# Designing a minibinder for 4-hydroxybenzoyl-CoA thioesterase

This site on 4-hydroxybenzoyl-CoA thioesterase poses a mixed chemical problem. An exposed strand edge lies beside a surface of aromatic, polar and charged side chains, and a binder must fit both while compensating for the water it displaces.

Target sequence: MSKTVVYEVQVMFGDCDPAGIVFFPNFSKWMDASSLNFFVKCGVQPWRELVKTTGIIGTPLLEINTKFGRPATYGETLQIHTSVQDWRDKTFVHKHVVMRGDTVLCEGTEVRAFCIKHPEDPDRIKAIPVPADIKALCS

Starting binder, 64 residues: RKVRYYASFGGQLPGEFEVTLYIDADGKIVGVEMESDDEELAERLKREFEEYLQKFLKERFKRF

Structure prediction before any mutation:
Amino acid sequence: MSKTVVYEVQVMFGDCDPAGIVFFPNFSKWMDASSLNFFVKCGVQPWRELVKTTGIIGTPLLEINTKFGRPATYGETLQIHTSVQDWRDKTFVHKHVVMRGDTVLCEGTEVRAFCIKHPEDPDRIKAIPVPADIKALCS
Amino acid sequence: RKVRYYASFGGQLPGEFEVTLYIDADGKIVGVEMESDDEELAERLKREFEEYLQKFLKERFKRF
């Protein structure tokens, strides 16, 4: 059973172009923020704390897919519904649905992995198997 | 299905579009796919999306 967490965004004037609608890559930035919020709301510690006990530095993106359907404008409040669509061995898929009330504006998926610093090269990162305890908290 | 929509890019209304980014372990975008009814606009959106998101990804995910 997958949890869904709602992340609320108030669209600010600075998120919009001169025509008054959201500059479309900002939806992807909000989905990324919603991914972090999802884990926190499930009871996972923020990455800056989790790294101290587990070595996990975060969940870097491997793939982003976004389907843009309808615009948003400043002053609107949006709800991003985030859930895990698929858990794999070393990756998972976050699903995001951006809504204004009952209207879907934008849909996206992200392929991500839990990563640590590479044990042999501090300038690199290494994906690990999805931690079972985190999966349990978020399911 | 056809949906009227707005995405700001140089004042143009690009219609419905879908983008996929492939990202490596360093946070670098290594592939971009774009689907749209307007192929010429799709190439502009692809380039702009990649440039904008690449900065965001590098700042958000590389500094540990």
């Amino acid at each position: 059973m997958s949890k869904t967490v709602v992340y609320e965004v108030q669209v600010m004037f600075g998120d919009c172009d001169p025509a008054g609608i959201v500059f479309f890559p900002n939806f992807s930035k909000w989905m990324d923020a919603s991914s972090l919020n999802f884990f926190v709301k499930c009871g996972v510690q923020p990455w800056r704390e989790l790294v101290k006990t587990t070595g996990i530095i975060g969940t870097p993106l491997l793939e982003i897919n976004t389907k843009f359907g309808r615009p948003a404008t400043y002053g609107e409040t949006l709800q991003i519904h985030t859930s895990v669509q698929d858990w794999r061995d070393k990756t998972f898929v976050h699903k995001h649905v951006v809504m204004r009330g009952d209207t879907v504006l934008c849909e996206g998926t992200e392929v991500r992995a839990f990563c640590i610093k590479h044990p042999e090269d501090p300038d690199r990162i290494k994906a690990i198997p999805v931690p079972a305890d985190i999966k349990a908290l978020c399911s | 299905r056809k949906v009227r929509y707005y995405a700001s890019f140089g004042g143009q209304l690009p219609g419905e579009f879908e983008v996929t980014l492939y990202i490596d372990a360093d946070g670098k975008i290594v592939g971009v796919e774009m689907e749209s009814d307007d192929e010429e606009l799709a190439e502009r959106l692809k380039r702009e999306f990649e440039e904008y998101l690449q900065k965001f990804l590098k700042e958000r995910f590389k500094r540990f």

Every structure and binding outcome here is a computational prediction, not a measurement.

Initially, the binder's third strand pairs with the target strand from Leu62 to Phe68, its helix lies across target residues from Phe23 to Asp32, and its tail touches target Ile57. Each step applies script-chosen replacements to the running best binder.

## The helix face and the paired strand

Q: Step 1 puts Phe49Asn/Leu53Tyr in the helix. Stronger binder, weaker binder, or no change?

A: No real change is predicted, so the start remains the running best. Asn49 keeps the old ring's contact with target Phe24 but loses Pro25 and Phe68. Tyr53 still touches target Pro25 and adds a hydrogen bond to Ser28. Gain and loss may cancel.

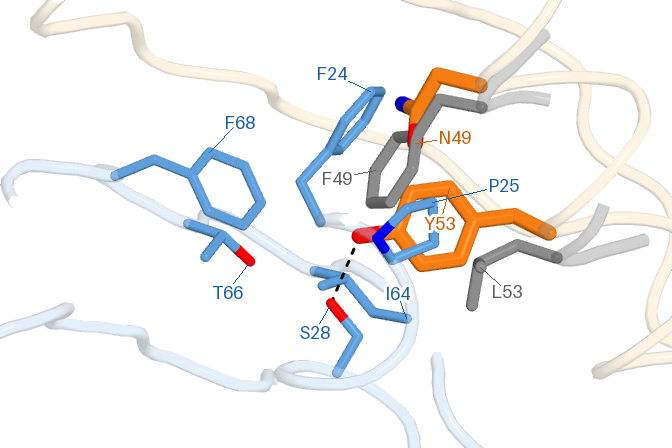
Phe49Asn/Leu53Tyr near target Phe24, Pro25, Ser28 and Phe68, with old side chains gray, new ones orange and target residues blue. Throughout, dashed lines are the polar contacts of just the one model drawn; the text follows the consensus of the predictions, so the two can differ.

Q: Is step 2, Thr20Leu/Phe56Asn, an upgrade?

A: No, a predicted downgrade, with no reliable placement of the binder. Leucine cannot reproduce strand residue Thr20's hydrogen bond to target Asn65, and asparagine offers less surface than helix residue Phe56 lays against target Lys29 and Asp32. Either could matter.

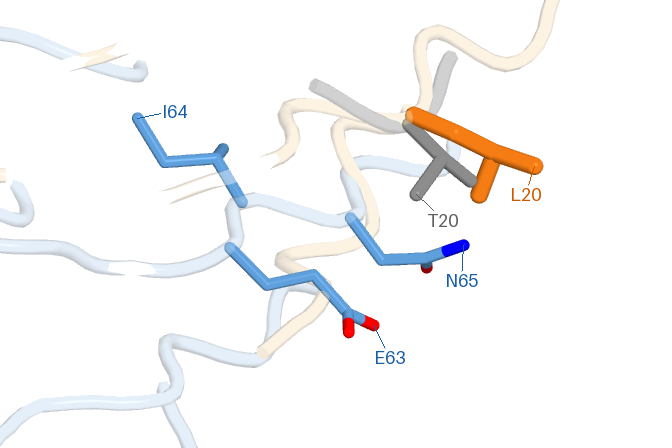
Thr20Leu laid onto the earlier pose, beside target Glu63, Ile64 and Asn65.

Q: Does step 3, Tyr6Val/Leu45Ser, cost us anything in binding?

A: Yes, predicted binding weakens, and the binder's position becomes uncertain. Tyr6, in the first strand, only grazes target Arg70 and Pro71, while helix residue Leu45 rests on target Phe24. Polar serine may suit that ring poorly, though the replacements are not separated.

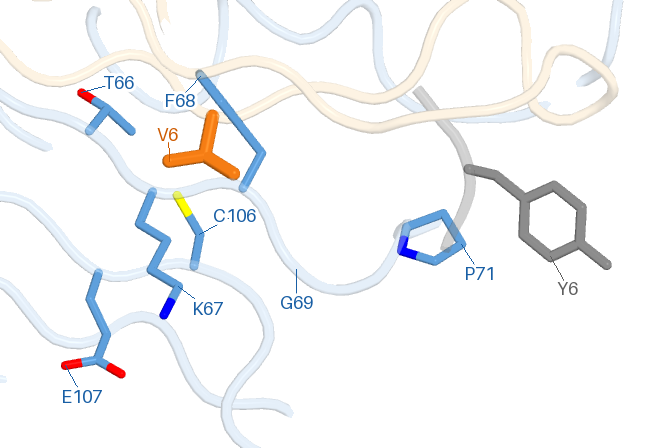
Tyr6Val laid onto the earlier pose, near target Phe68, Gly69 and Pro71.

## The tail and the middle of the helix

Q: Where does step 4, Glu16Ser/Phe64Tyr, belong: stronger, weaker, or unchanged?

A: Stronger in the model, and it becomes the running best. Loop position 16 gives up a marginal contact with target Phe68. In the tail, Tyr64 keeps target Ile57 and adds Pro60 and a backbone hydrogen bond to Lys117. Binder Phe61 also reaches target Pro60, so fuller coverage of this nonpolar patch may explain the gain.

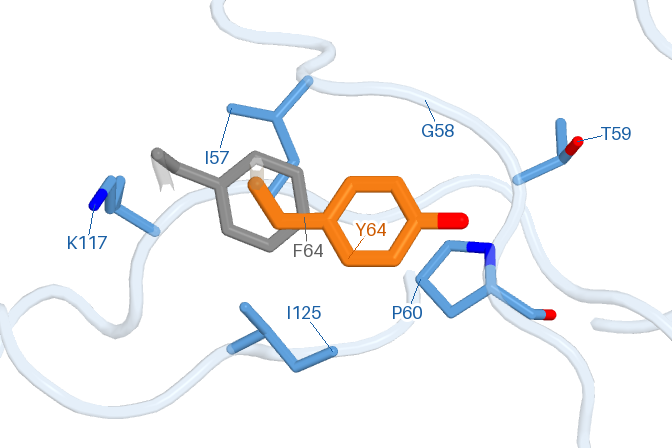
Phe64Tyr with target Ile57, Pro60 and Lys117.

Q: Is step 5, Tyr22Lys/Tyr52Phe/Tyr64Phe, an upgrade?

A: No, a computed downgrade. Strand position 22 still touches target Glu63, but helix position 52 loses its hydrogen bonds to target Asn26 and Lys29. Binder Phe64 and Phe61 both lose target Pro60. The backbone bond to target Lys117 survives, so it needs no tyrosine hydroxyl.

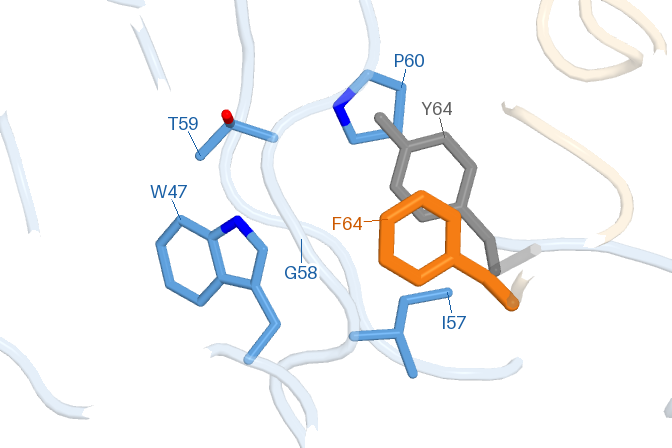
Tyr64Phe with target Trp47, Ile57 and Pro60.

Q: Does step 6, Ile23Val/Tyr64Arg, cost any binding?

A: Yes, the predicted loss is large, and no dependable complex emerges. Valine shortens a strand side chain that nestles against target Leu61, Leu62 and Ile64, while arginine brings charge to the ring's place beside target Ile57 and Pro60. Both could spoil nonpolar packing.

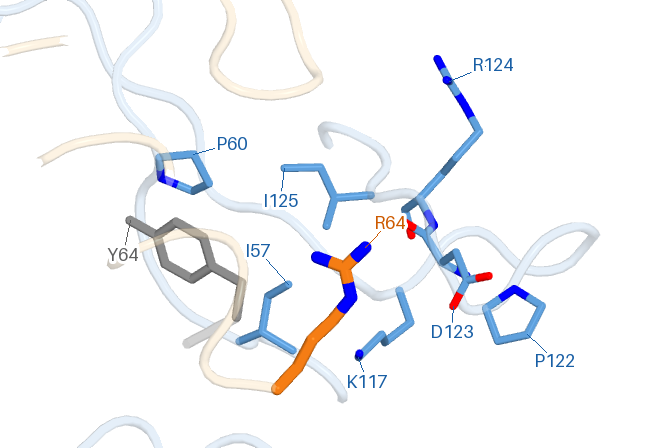
Tyr64Arg laid onto the earlier pose, near target Ile57, Pro60 and Lys117.

Q: Sort step 7, Tyr52Phe/Tyr64Glu: stronger, weaker, or no change?

A: Weaker, by prediction. Phe52 keeps target Phe23 and Pro25 but lacks tyrosine's hydrogen bonds. Glu64 merely brushes target Ile57 and loses Pro60 and Lys117, plausibly because a carboxylate prefers water to this patch.

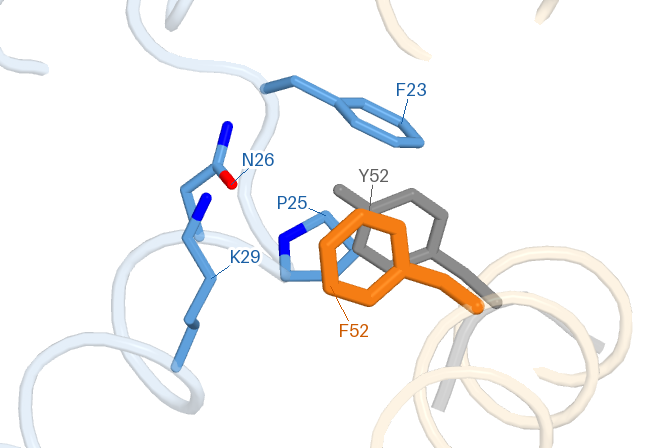
Tyr52Phe with target Phe23, Pro25, Asn26 and Lys29.

Q: Is step 8, Leu21Met/Tyr52Phe, an upgrade?

A: No, more of a predicted sidegrade, and the running best stands. Met21 keeps the strand's backbone bond to target Ile64 but loses the side-chain contact, while binder Leu53 moves from target Pro25 to Ile64. Phe52 lies against target Phe23, Pro25 and Asn26. The hydroxyl at 52 looks dispensable, casting suspicion on the other replacements in steps 5 and 7.

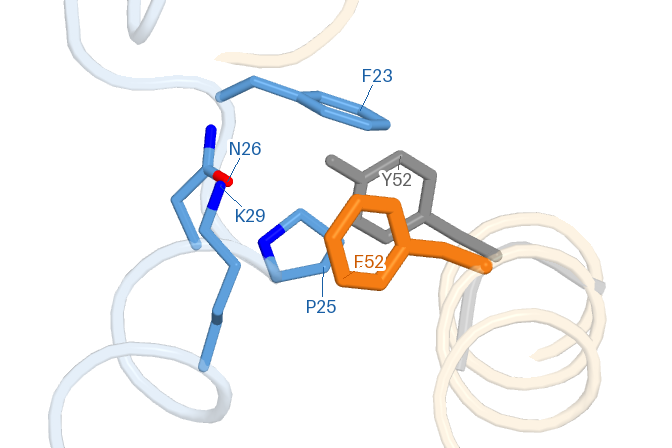
Tyr52Phe beside target Phe23, Pro25, Asn26 and Lys29.

Q: Does step 9, Tyr52Asp, cost us anything?

A: Yes, a great deal of predicted binding, and the binder cannot be placed with confidence. Short, charged aspartate probably cannot stand in for the ring that covers target Phe23 and Pro25.

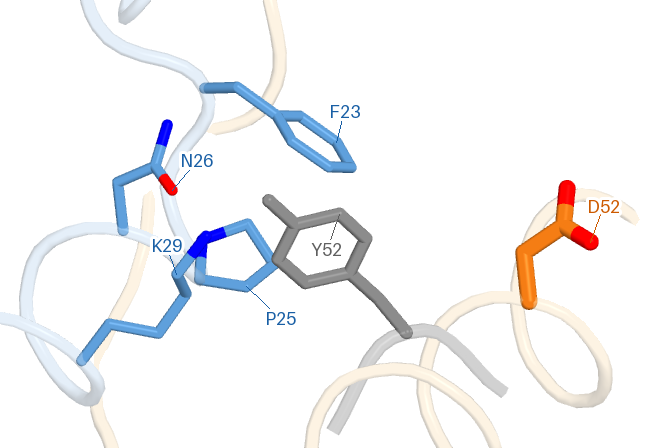
Tyr52Asp laid onto the earlier pose, with target Phe23, Pro25, Asn26 and Lys29.

Q: Does step 10, Tyr64Ser, make a stronger binder, a weaker one, or neither?

A: A far weaker one in the prediction, without a trustworthy bound arrangement. Serine keeps a hydroxyl but lacks the ring that spans target Ile57 and Pro60, suggesting that the tail needs that bulk.

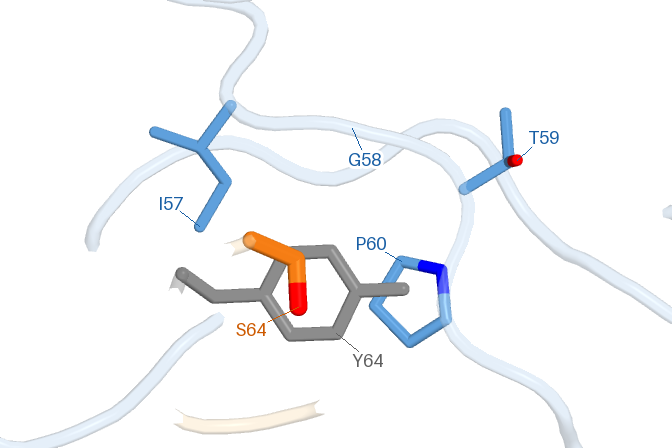
Tyr64Ser with target Ile57, Gly58, Thr59 and Pro60.

## The strands and the helix around target Phe68

Q: Is step 11, Glu18Ile, an upgrade?

A: No, a modelled downgrade. On the paired strand, Glu18 hydrogen-bonds to target Asn65 and lies against Lys67. Ile18 keeps only the lysine contact. Although binder Val19 gains contact with target Phe68, that apparently does not repay the lost polar pairing.

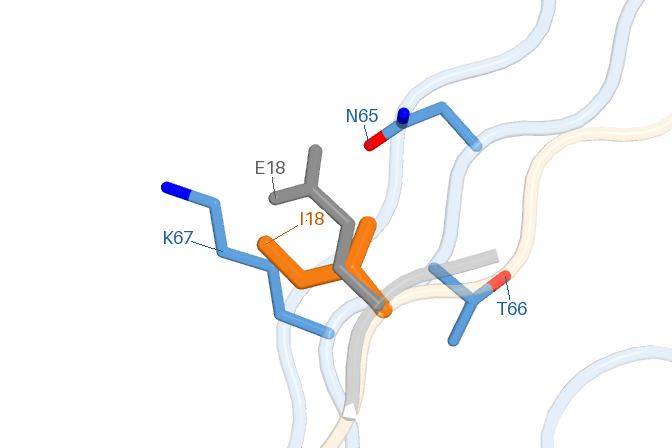
Glu18Ile with target Asn65, Thr66 and Lys67.

Q: Does step 12, Phe49Tyr, cost any binding?

A: No, it gains predicted binding and becomes the running best. The ring still meets target Phe24, Pro25 and Phe68, and the residue now hydrogen-bonds to target Ser28 and Thr66. The added hydroxyl probably satisfies polar groups at the rim of a hydrophobic patch.

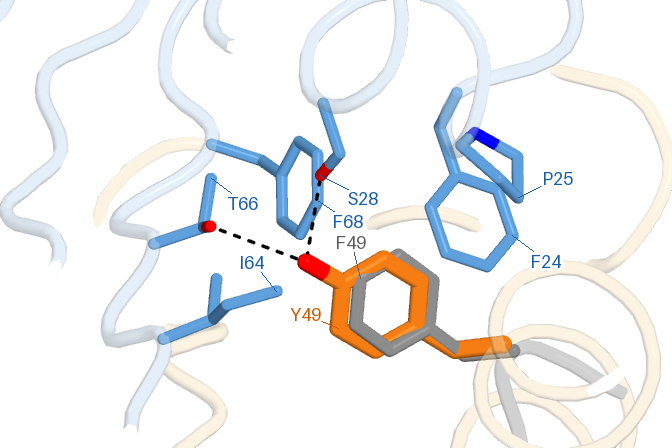
Phe49Tyr among target Phe24, Pro25, Ser28, Thr66 and Phe68.

Q: Which bin fits step 13, Leu13Lys: stronger, weaker, or no change?

A: Essentially no change is predicted, and the replacement is not kept. This second-strand position trades a glancing contact with target Phe68 for one with Gly69, probably too peripheral to matter. Binder Phe61 loses a contact with target Ile125 without evident penalty.

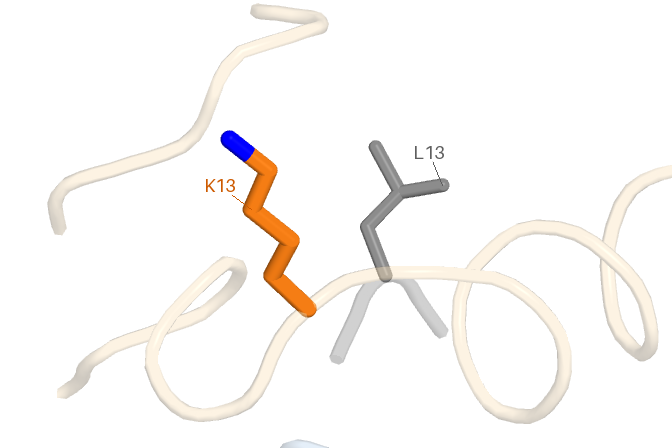
Leu13Lys, with the old binder laid onto the new pose and no target residue close enough to draw.

Q: Is step 14, Leu45Val/Glu48Gln/Tyr52Phe, an upgrade?

A: Yes, a predicted upgrade, and all three helix replacements enter the running best. Val45 retains target Phe24, and Gln48 settles against that ring, which glutamate only skimmed. Phe52 trades a hydrogen bond to target Asn26 for packing, while binder Phe61 loses target Ile125. Removing charge beside an aromatic surface may help, but no replacement can be credited alone.

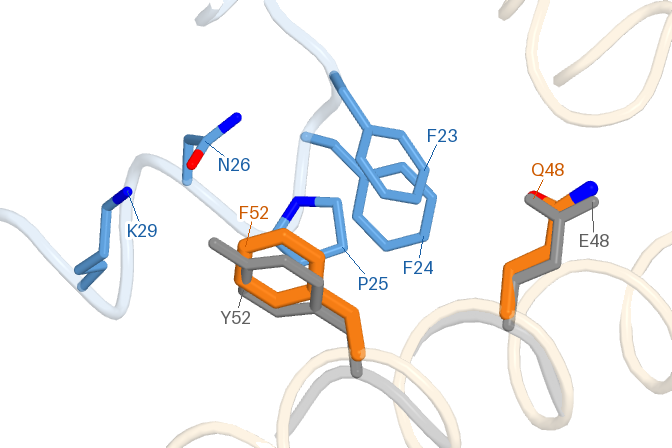
Glu48Gln/Tyr52Phe with target Phe23, Phe24, Pro25 and Asn26.

## The loop between the first two strands

Q: Does step 15, Phe9Leu/Gly10Glu/Arg60Leu, cost us anything?

A: Yes, predicted binding falls sharply, and the binder shifts. Loop position 9 moves from target Phe23 to Phe24 and Phe68, and Glu10 grazes Phe68 where glycine had no lasting contact. Helix position 60 exchanges a salt bridge to target Asp32 for contact with Leu61, and binder Phe52 loses target Asn26. The missing charge pair may contribute, as may losing glycine's flexibility.

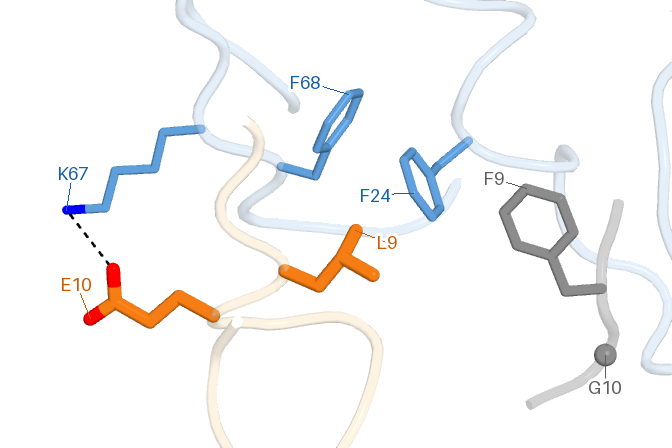
Phe9Leu/Gly10Glu near target Phe24, Lys67 and Phe68, with the old binder laid onto the new pose.

Q: Sort step 16, Ala7Trp/Glu18Leu/Leu21Glu: stronger, weaker, or no change?

A: Much weaker, by prediction, with no credible docking. Tryptophan adds bulk where Ala7 skirts target Asp17 and Ala19. Leu18 cannot make glutamate's hydrogen bond to target Asn65, and Glu21 would put charge against target Ile64. Any of these could be responsible.

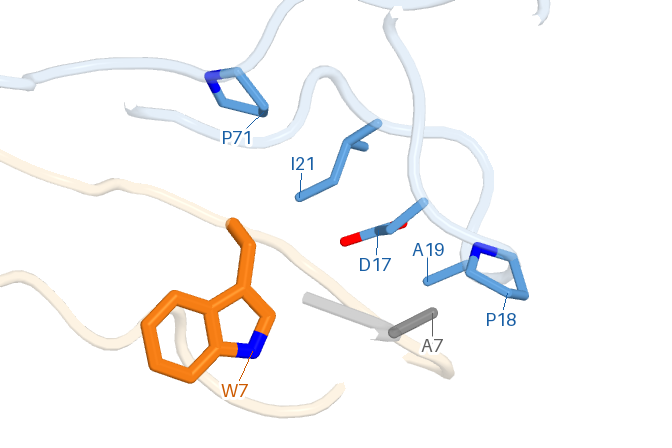
Ala7Trp laid onto the earlier pose, near target Asp17, Ala19 and Ile21.

## The whole interface

The overall best comes from step 14. It carries Glu16Ser/Leu45Val/Glu48Gln/Phe49Tyr/Tyr52Phe/Phe64Tyr and is predicted to be far better than the start, with a confidently modelled interface.

Final sequence: RKVRYYASFGGQLPGSFEVTLYIDADGKIVGVEMESDDEELAERVKRQYEEFLQKFLKERFKRY

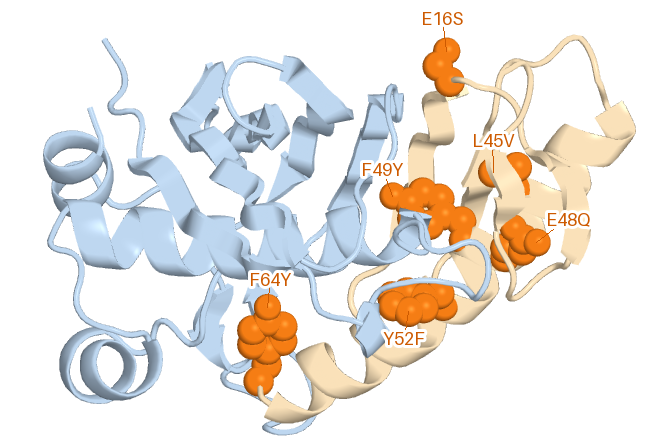
The final complex, with the target pale blue, the binder pale orange and side chains that differ from the start as orange spheres.

The predictions favor a binder strand whose residues 17, 19, 21 and 23 pair with the target's backbone. Its side chains match their neighbors: nonpolar Phe17 meets target Phe24 and Phe68, Leu21 and Ile23 meet target Ile64, and polar Glu18 and Thr20 hydrogen-bond to target Asn65.

On the helix, they favor tyrosine at 49, reaching target Ser28 and Thr66, and an aromatic ring at 52, with or without a hydroxyl. The best design also has uncharged Val45 and Gln48 beside target Phe24, and Phe56 and Arg60 against target Asp32, although none is tested alone. In the tail, tyrosine is the favored choice at 64, covering target Ile57 and Pro60.

The predictions argue against small or charged replacements for the rings at binder positions 52 and 64, and against hydrophobic side chains where the strand hydrogen-bonds to target Asn65.